The site on this prophage protein from Enterobacteriaceae is chemically mixed, with aromatic and aliphatic side chains lying beside charged ones on helices and loops. A binder has to displace water from such a surface without leaving buried polar groups unpaired. All structures and binding outcomes described here come from computation, and none is an experimental measurement.

Target sequence: MKMGGVMRDDRFNSLKQEFSGVPDDAADALSSMPELIRAAFFLLSTREYKSTGLDVLNIAADYADFVTEVILRKTTDGD

Starting nanobody (VHH) sequence: ELQLVESGGGLVQAGGSLTVSCAASGFTSNTDYQHWSRQAPGKERELVATIVAFDLKLYADTVKGRFTISRDNAKNTLYLQMNSLKPEDTAMYYCARFIFSIDSRDYWGQGTQVTVSG

Structure prediction before any mutation:
Amino acid sequence: MKMGGVMRDDRFNSLKQEFSGVPDDAADALSSMPELIRAAFFLLSTREYKSTGLDVLNIAADYADFVTEVILRKTTDGD
Amino acid sequence: ELQLVESGGGLVQAGGSLTVSCAASGFTSNTDYQHWSRQAPGKERELVATIVAFDLKLYADTVKGRFTISRDNAKNTLYLQMNSLKPEDTAMYYCARFIFSIDSRDYWGQGTQVTVSG
């Protein structure tokens, strides 16, 4: 099982609350991950928004963990 | 040919409002991020507002609550609505697109001057 090792804190949860239309199911989470990763990459390249870039990357990692758990649950249940 | 052309700058009194626009042509990527930066004399260029994934809008702390970034994808135009302007907002305002591709780089317009007197 892949372990999602990203930090979770109050800033991270506040940023997730600011996302409008952020998906909360596995298919939407998976389809959103490339864009989250690209946004994090861009923000990390700026002087002004590096901490926000890390927060977005943590959100992408959290999405990956969610998708992994859903997939592993289906694999375990699928007969 | 890729082009970004800003317009709408000018002189405005402190407390006033102004909208600057950025018309883009030649951009066909769906992975470009659009942003406004500004540069005051003697200072480094600073990122003021950006739109990234999921229409997420980010602002510099110095402009939060006063500035609003938006776009009209049908017109390929980016906007910055600036309210409650302060003399400290005086700067050359540049629109830019970050093209996330093999060469991953920013493309910049020529800028539009905003001068806040006051």

Residues are numbered sequentially along each chain, not by an antibody scheme. The starting design, which has no reliably predicted binding position, is the first running best.

## Candidate 1

The binder bearing T31N, L56R and I99V is predicted to underperform the running best. The edits fall in the binding loops CDR1, CDR2 and CDR3, respectively. Neither design docks reliably, so contacts cannot explain the difference, and the start is retained.

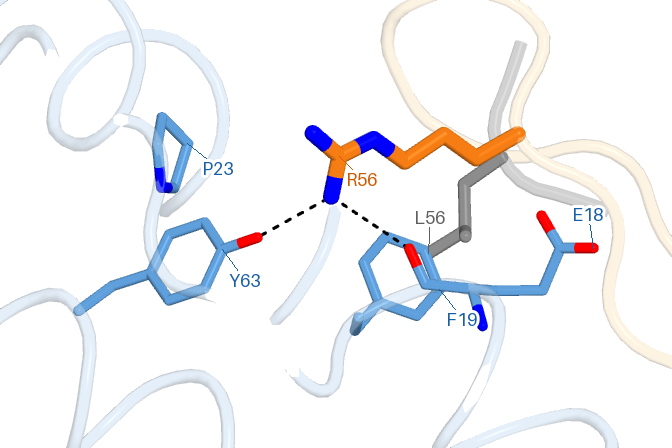
L56R near target Glu18, Phe19 and Tyr63, with the old binder laid onto the new pose, the old side chain gray, the new one orange and target residues blue. The close-ups each come from a single predicted structure, whose polar contacts are dashed; the text counts only contacts that most of the models share.

## Candidate 2

Model output for N30S, V52I and L56W indicates improved binding to the target. A defined pose emerges, in which CDR2 sets Ile52 against target Phe42 and Leu43, and Trp56 against target Leu15 and Phe19. Binder Ser30 makes no lasting contact. The larger CDR2 side chains plausibly bury more nonpolar surface, although no edit is tested alone. All three are carried forward.

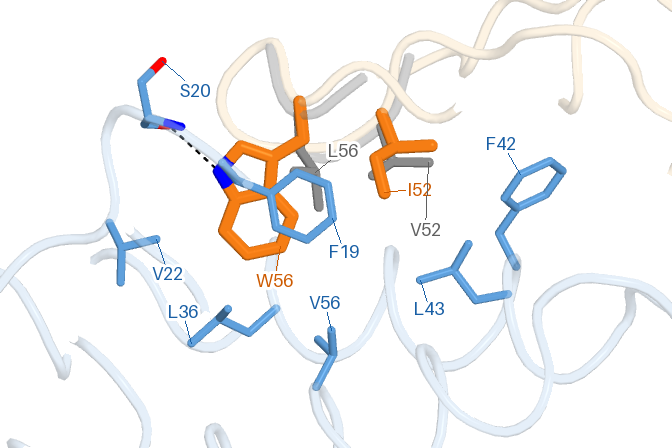
L56W and V52I with target Phe19, Phe42 and Leu43.

## Candidate 3

In the F54T, W56H and F98I mutant, predicted target binding is diminished. Beforehand, Phe54 in CDR2 rests on target Glu35 and Leu36, and Phe98 in CDR3 on target Phe41 and Phe42. The pose now becomes uncertain, perhaps because all three replacements offer less nonpolar surface. Candidate 2 remains the running best.

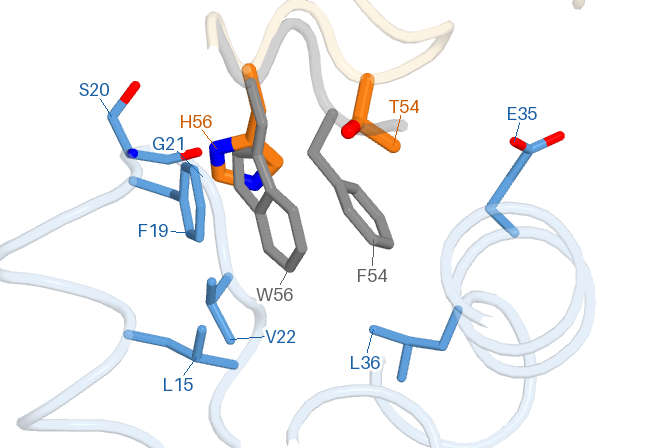
W56H and F54T, laid onto the earlier design's pose, with target Leu15, Phe19, Glu35 and Leu36.

## Candidate 4

The W56F, K57Y and F98K variant is predicted to bind the target worse. It has no dependable pose and is dropped. Binder Lys57 has no persistent contact to lose, so likelier causes are the smaller ring facing target Leu15 and Phe19, and the charge introduced beside target Phe41 and Phe42.

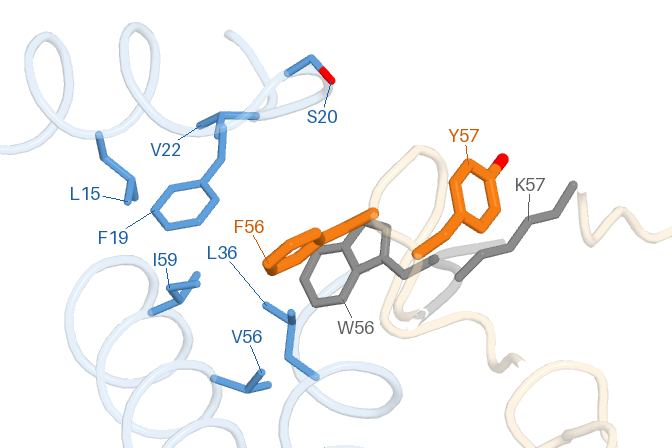
W56F and K57Y with target Leu15, Phe19 and Val56.

## Candidate 5

The binder bearing L58F, F100A and S104T falls behind the running best in the prediction. In candidate 2, binder Leu58 meets target Leu43 and Tyr49, binder Phe100 lies against target Arg38 and Phe41, and binder Ser104 grazes that same Phe41. Removing one ring and adding another may spoil the fit. The variant cannot be placed reliably and is set aside.

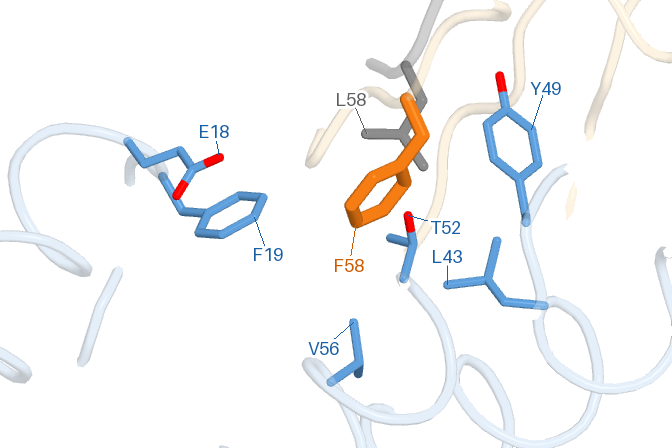
L58F with target Leu43, Tyr49 and Thr52.

## Candidate 6

Model output for W56L, K57R and F98K shows impaired binding to the target. The pose is unresolved and the edits are not kept. K57R preserves the charge at a position without stable contacts, which suggests that the cost lies in losing the aromatic rings against target Phe19, Phe41 and Phe42.

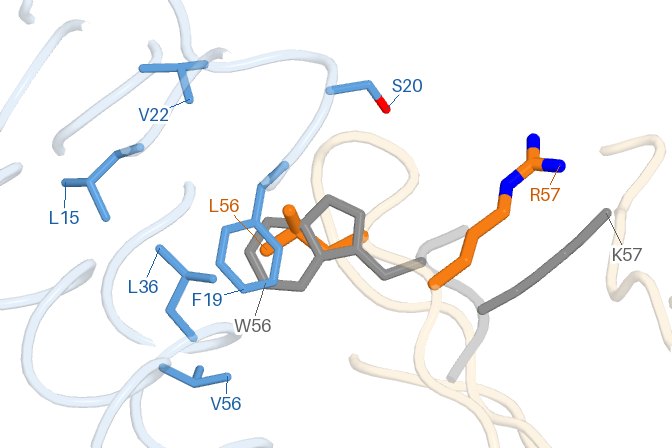
W56L and K57R with target Leu15, Phe19 and Val22.

## Candidate 7

In the Y33P, W56R and F98L mutant, computed target binding is greatly diminished. Tyr33 in CDR1 of the running best touches target Arg38, Ala39 and Phe42 and hydrogen-bonds to the Ala39 backbone. The variant replaces it along with two other contacting aromatics and has no clear pose, so the loss cannot be assigned to one edit. Candidate 2 stands.

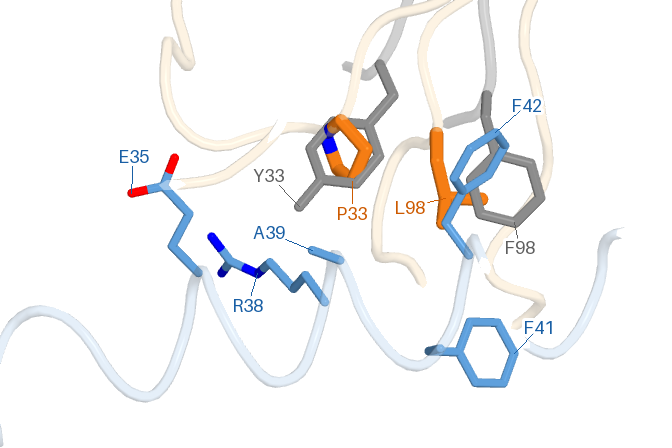
Y33P and F98L with target Arg38, Ala39, Phe41 and Phe42.

## Candidate 8

For the Y33W, F54T and L58Y variant, the modelled interface binds far worse. No settled pose remains, and the variant is discarded. Bulkier side chains may crowd target Ala39 and Tyr49, while threonine probably covers target Glu35 and Leu36 less well than phenylalanine.

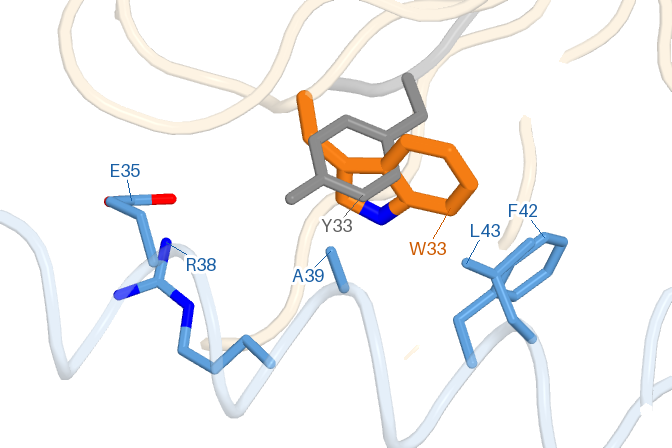
Y33W with target Arg38, Ala39 and Phe42.

## Candidate 9

The binder bearing W56E, L58N and F98W is predicted to trail the running best by a wide margin. Its placement is uncertain, and it is not retained. Glutamate and asparagine are costly to strip of water and probably suit target Leu15, Phe19 and Leu43 poorly. The effect of the larger CDR3 ring cannot be separated out.

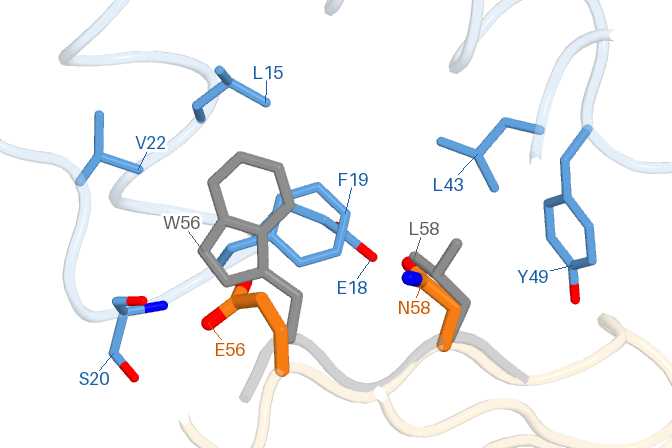
W56E and L58N, laid onto the earlier design's pose, with target Leu15, Phe19, Leu43 and Tyr49.

## Candidate 10

Model output for L58I and F100E points to severely impaired binding. Glutamate could in principle pair with target Arg38, but no reliable pose supports this. Losing the ring against target Arg38 and Phe41 is a plausible cost, whereas L58I changes only the branching of a nonpolar side chain. The running best is unchanged.

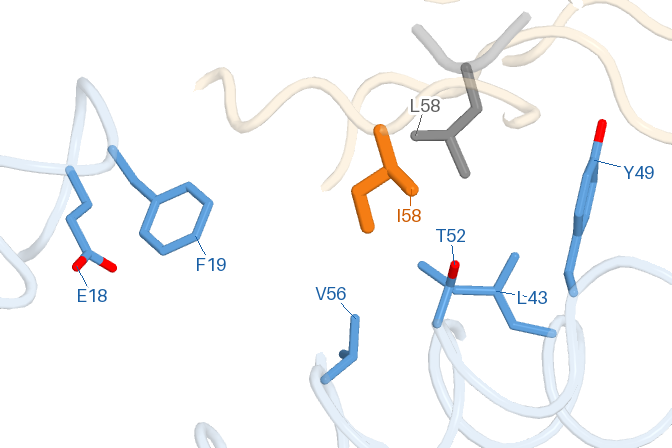
L58I with target Leu43, Tyr49 and Thr52.

## Candidate 11

In the Y33K and W56Q mutant, expected target binding is sharply reduced. The variant lacks a defined pose and is dropped. Lysine may be repelled by target Arg38, and glutamine offers target Leu15 and Phe19 a polar amide in place of a broad ring.

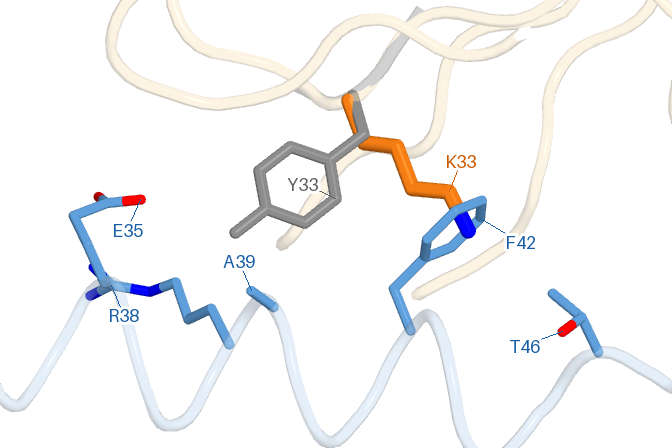
Y33K, laid onto the earlier design's pose, with target Glu35, Arg38 and Phe42.

## Candidate 12

The Y33S, W56Q and F98I variant is computed to bind far worse. Each edit removes an aromatic ring that meets a target phenylalanine (Phe19, Phe41 or Phe42), and the combined loss may explain why docking becomes unreliable. Candidate 2 is retained.

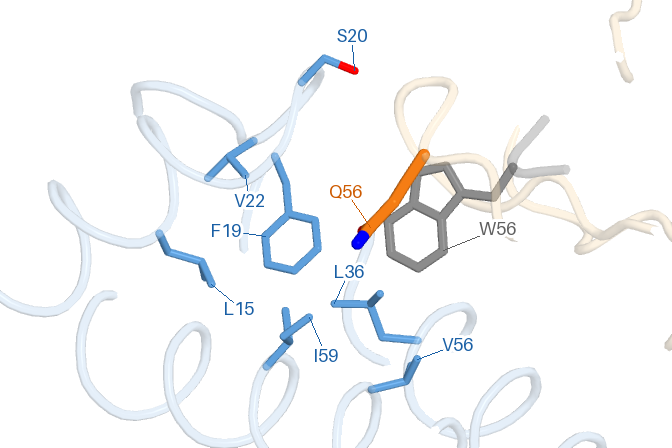
W56Q with target Leu15, Phe19 and Ile59.

## Candidate 13

The binder bearing W56I and F100W underperforms the running best in the model. It has no secure pose and is set aside. Both replacements are hydrophobic, so shape appears to matter as well, whether against target Leu15 and Phe19, against target Arg38 and Phe41, or at both places.

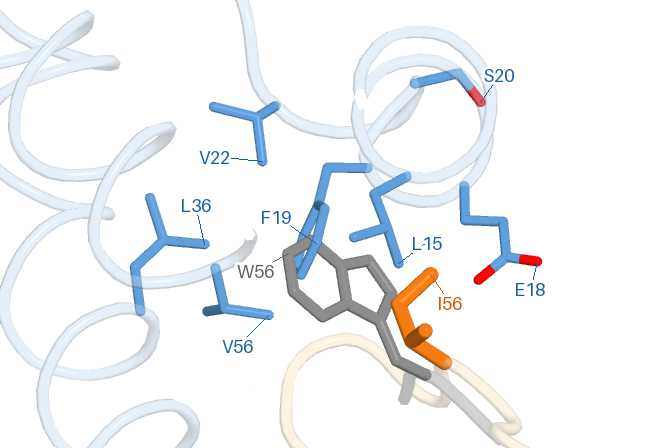
W56I with target Leu15, Phe19 and Val22.

## Candidate 14

Model output for Y33P, L58I and S104P shows greatly improved binding to the target. The pose shifts. Binder Pro33 keeps contact with target Arg38 and Phe42 but gives up Ala39 and its hydrogen bond. Binder Ile58 reaches target Thr52 as well as Leu43 and Tyr49, and binder Pro104 sits against target Phe41, which serine only brushes.

Elsewhere, binder Thr31 gains contact with target Glu35 and a hydrogen bond to target Arg38, which also forms a salt bridge with binder Asp32. The binder loses its Glu44 salt bridge to target Arg47, its Leu47 backbone hydrogen bond to target Glu48, and its Ile52 contact with target Phe42.

The prolines may restrain their loops in a favorable shape, but no edit is isolated. Y33P and L58I also occur in candidates 7 and 10, so the accompanying edits evidently matter. Candidate 14 becomes the running best.

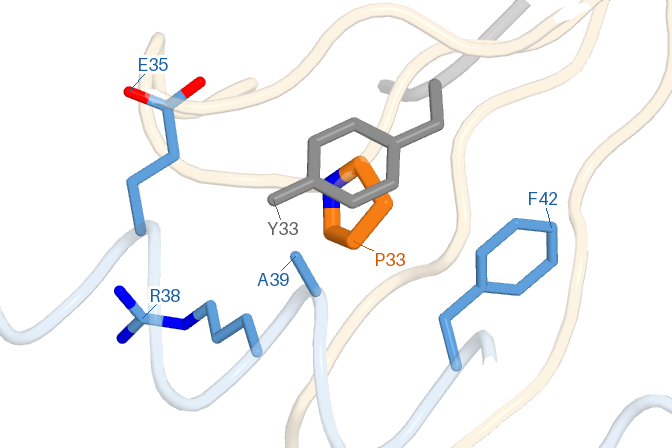
Y33P with target Glu35, Arg38, Ala39 and Phe42.

## Candidate 15

In the Q34V and S101G mutant, predicted target binding is enhanced. Neither position, in CDR1 and CDR3 respectively, touches the target consistently before or after, so contacts do not explain the gain. An indirect effect on loop shape is possible. Both edits are carried forward.

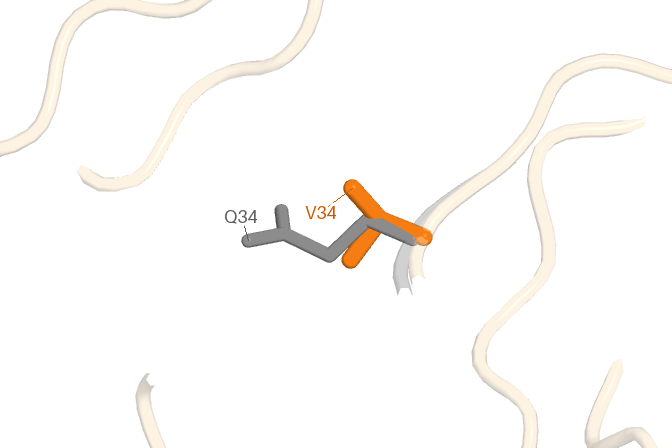
Q34V, with no target residue close enough to be drawn.

## Candidate 16

For the D55G, W56T and I58L variant, the modelled interface binds far worse. In the running best, binder Trp56 now lies against target Phe19, Val56 and Ile59, and binder Ile58 against target Tyr49 and Thr52, while binder Asp55 has no regular partner. Threonine is probably too small to replace tryptophan, and glycine may loosen CDR2. The pose becomes indeterminate, and candidate 15 stands.

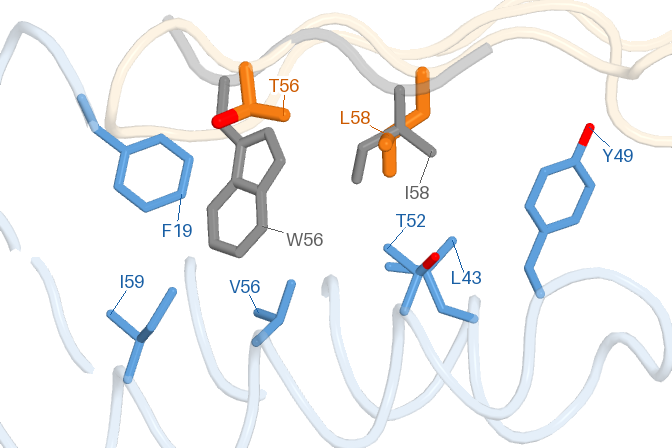
W56T and I58L with target Phe19, Tyr49, Thr52 and Val56.

## Candidate 17

The binder bearing W56S and I58L is predicted to fall far below the running best. Docking is unreliable even with binder Asp55 intact, and the edits are dropped. Lost coverage of target Phe19, Val56 and Ile59 is a likely cause, although altered branching beside target Tyr49 and Thr52 may contribute.

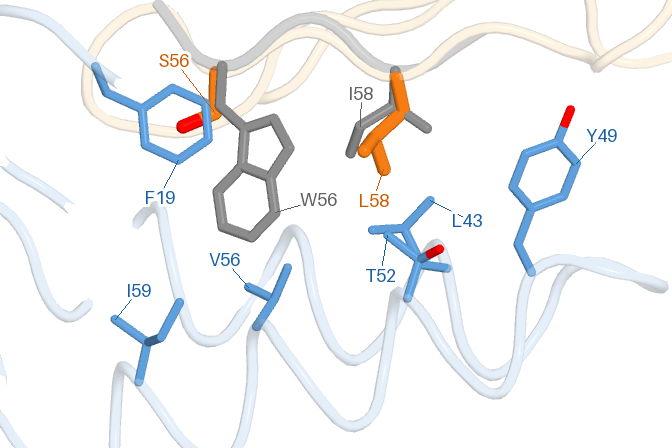
W56S and I58L, laid onto the earlier design's pose, with target Phe19, Tyr49, Val56 and Ile59.

## The resulting design

Candidate 15 is the overall best, carrying N30S, Y33P, Q34V, V52I, L56W, L58I, S101G and S104P. It is predicted to bind far better than the start, with moderate confidence in the modelled interface.

Final sequence: ELQLVESGGGLVQAGGSLTVSCAASGFTSSTDPVHWSRQAPGKERELVATIIAFDWKIYADTVKGRFTISRDNAKNTLYLQMNSLKPEDTAMYYCARFIFGIDPRDYWGQGTQVTVSG

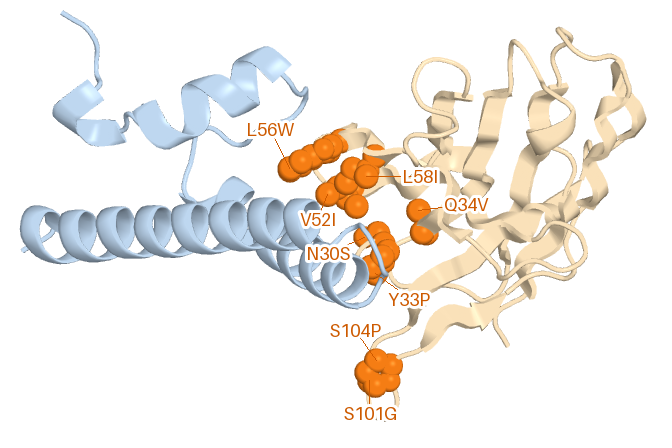
The final complex, with the target pale blue, the binder pale orange and side chains that differ from the start as orange spheres.

## What the predictions favor

The predictions favor aromatic side chains in two groups. In CDR2, Phe54 covers target Phe19, Val22, Pro23, Ser32, Leu36 and Tyr63, while binder Trp56 covers target Phe19, Val56 and Ile59. In CDR3, Phe98 and Phe100 together engage target Arg38, Phe41 and Phe42. Smaller nonpolar binder residues fill in around them: Pro33 at target Arg38 and Phe42, Ile52 at target Ala39 and Val56, and Ile58 at target Tyr49 and Thr52. Binder His35, Thr50 and framework Leu47 also surround target Phe42.

The target's polar groups have matching partners. Target Glu35 pairs with framework Arg71 and forms a backbone hydrogen bond with binder Ala53, target Arg38 hydrogen-bonds to binder Thr31, and target Tyr49 is linked to framework Ala60 by a backbone hydrogen bond.

Because edits always come in combination, the rules for single positions are inferences. The predictions argue against replacing binder Phe54, Trp56, Phe98 or Phe100, whether with small, polar, charged or other hydrophobic residues, and against an aromatic or polar side chain at binder position 58.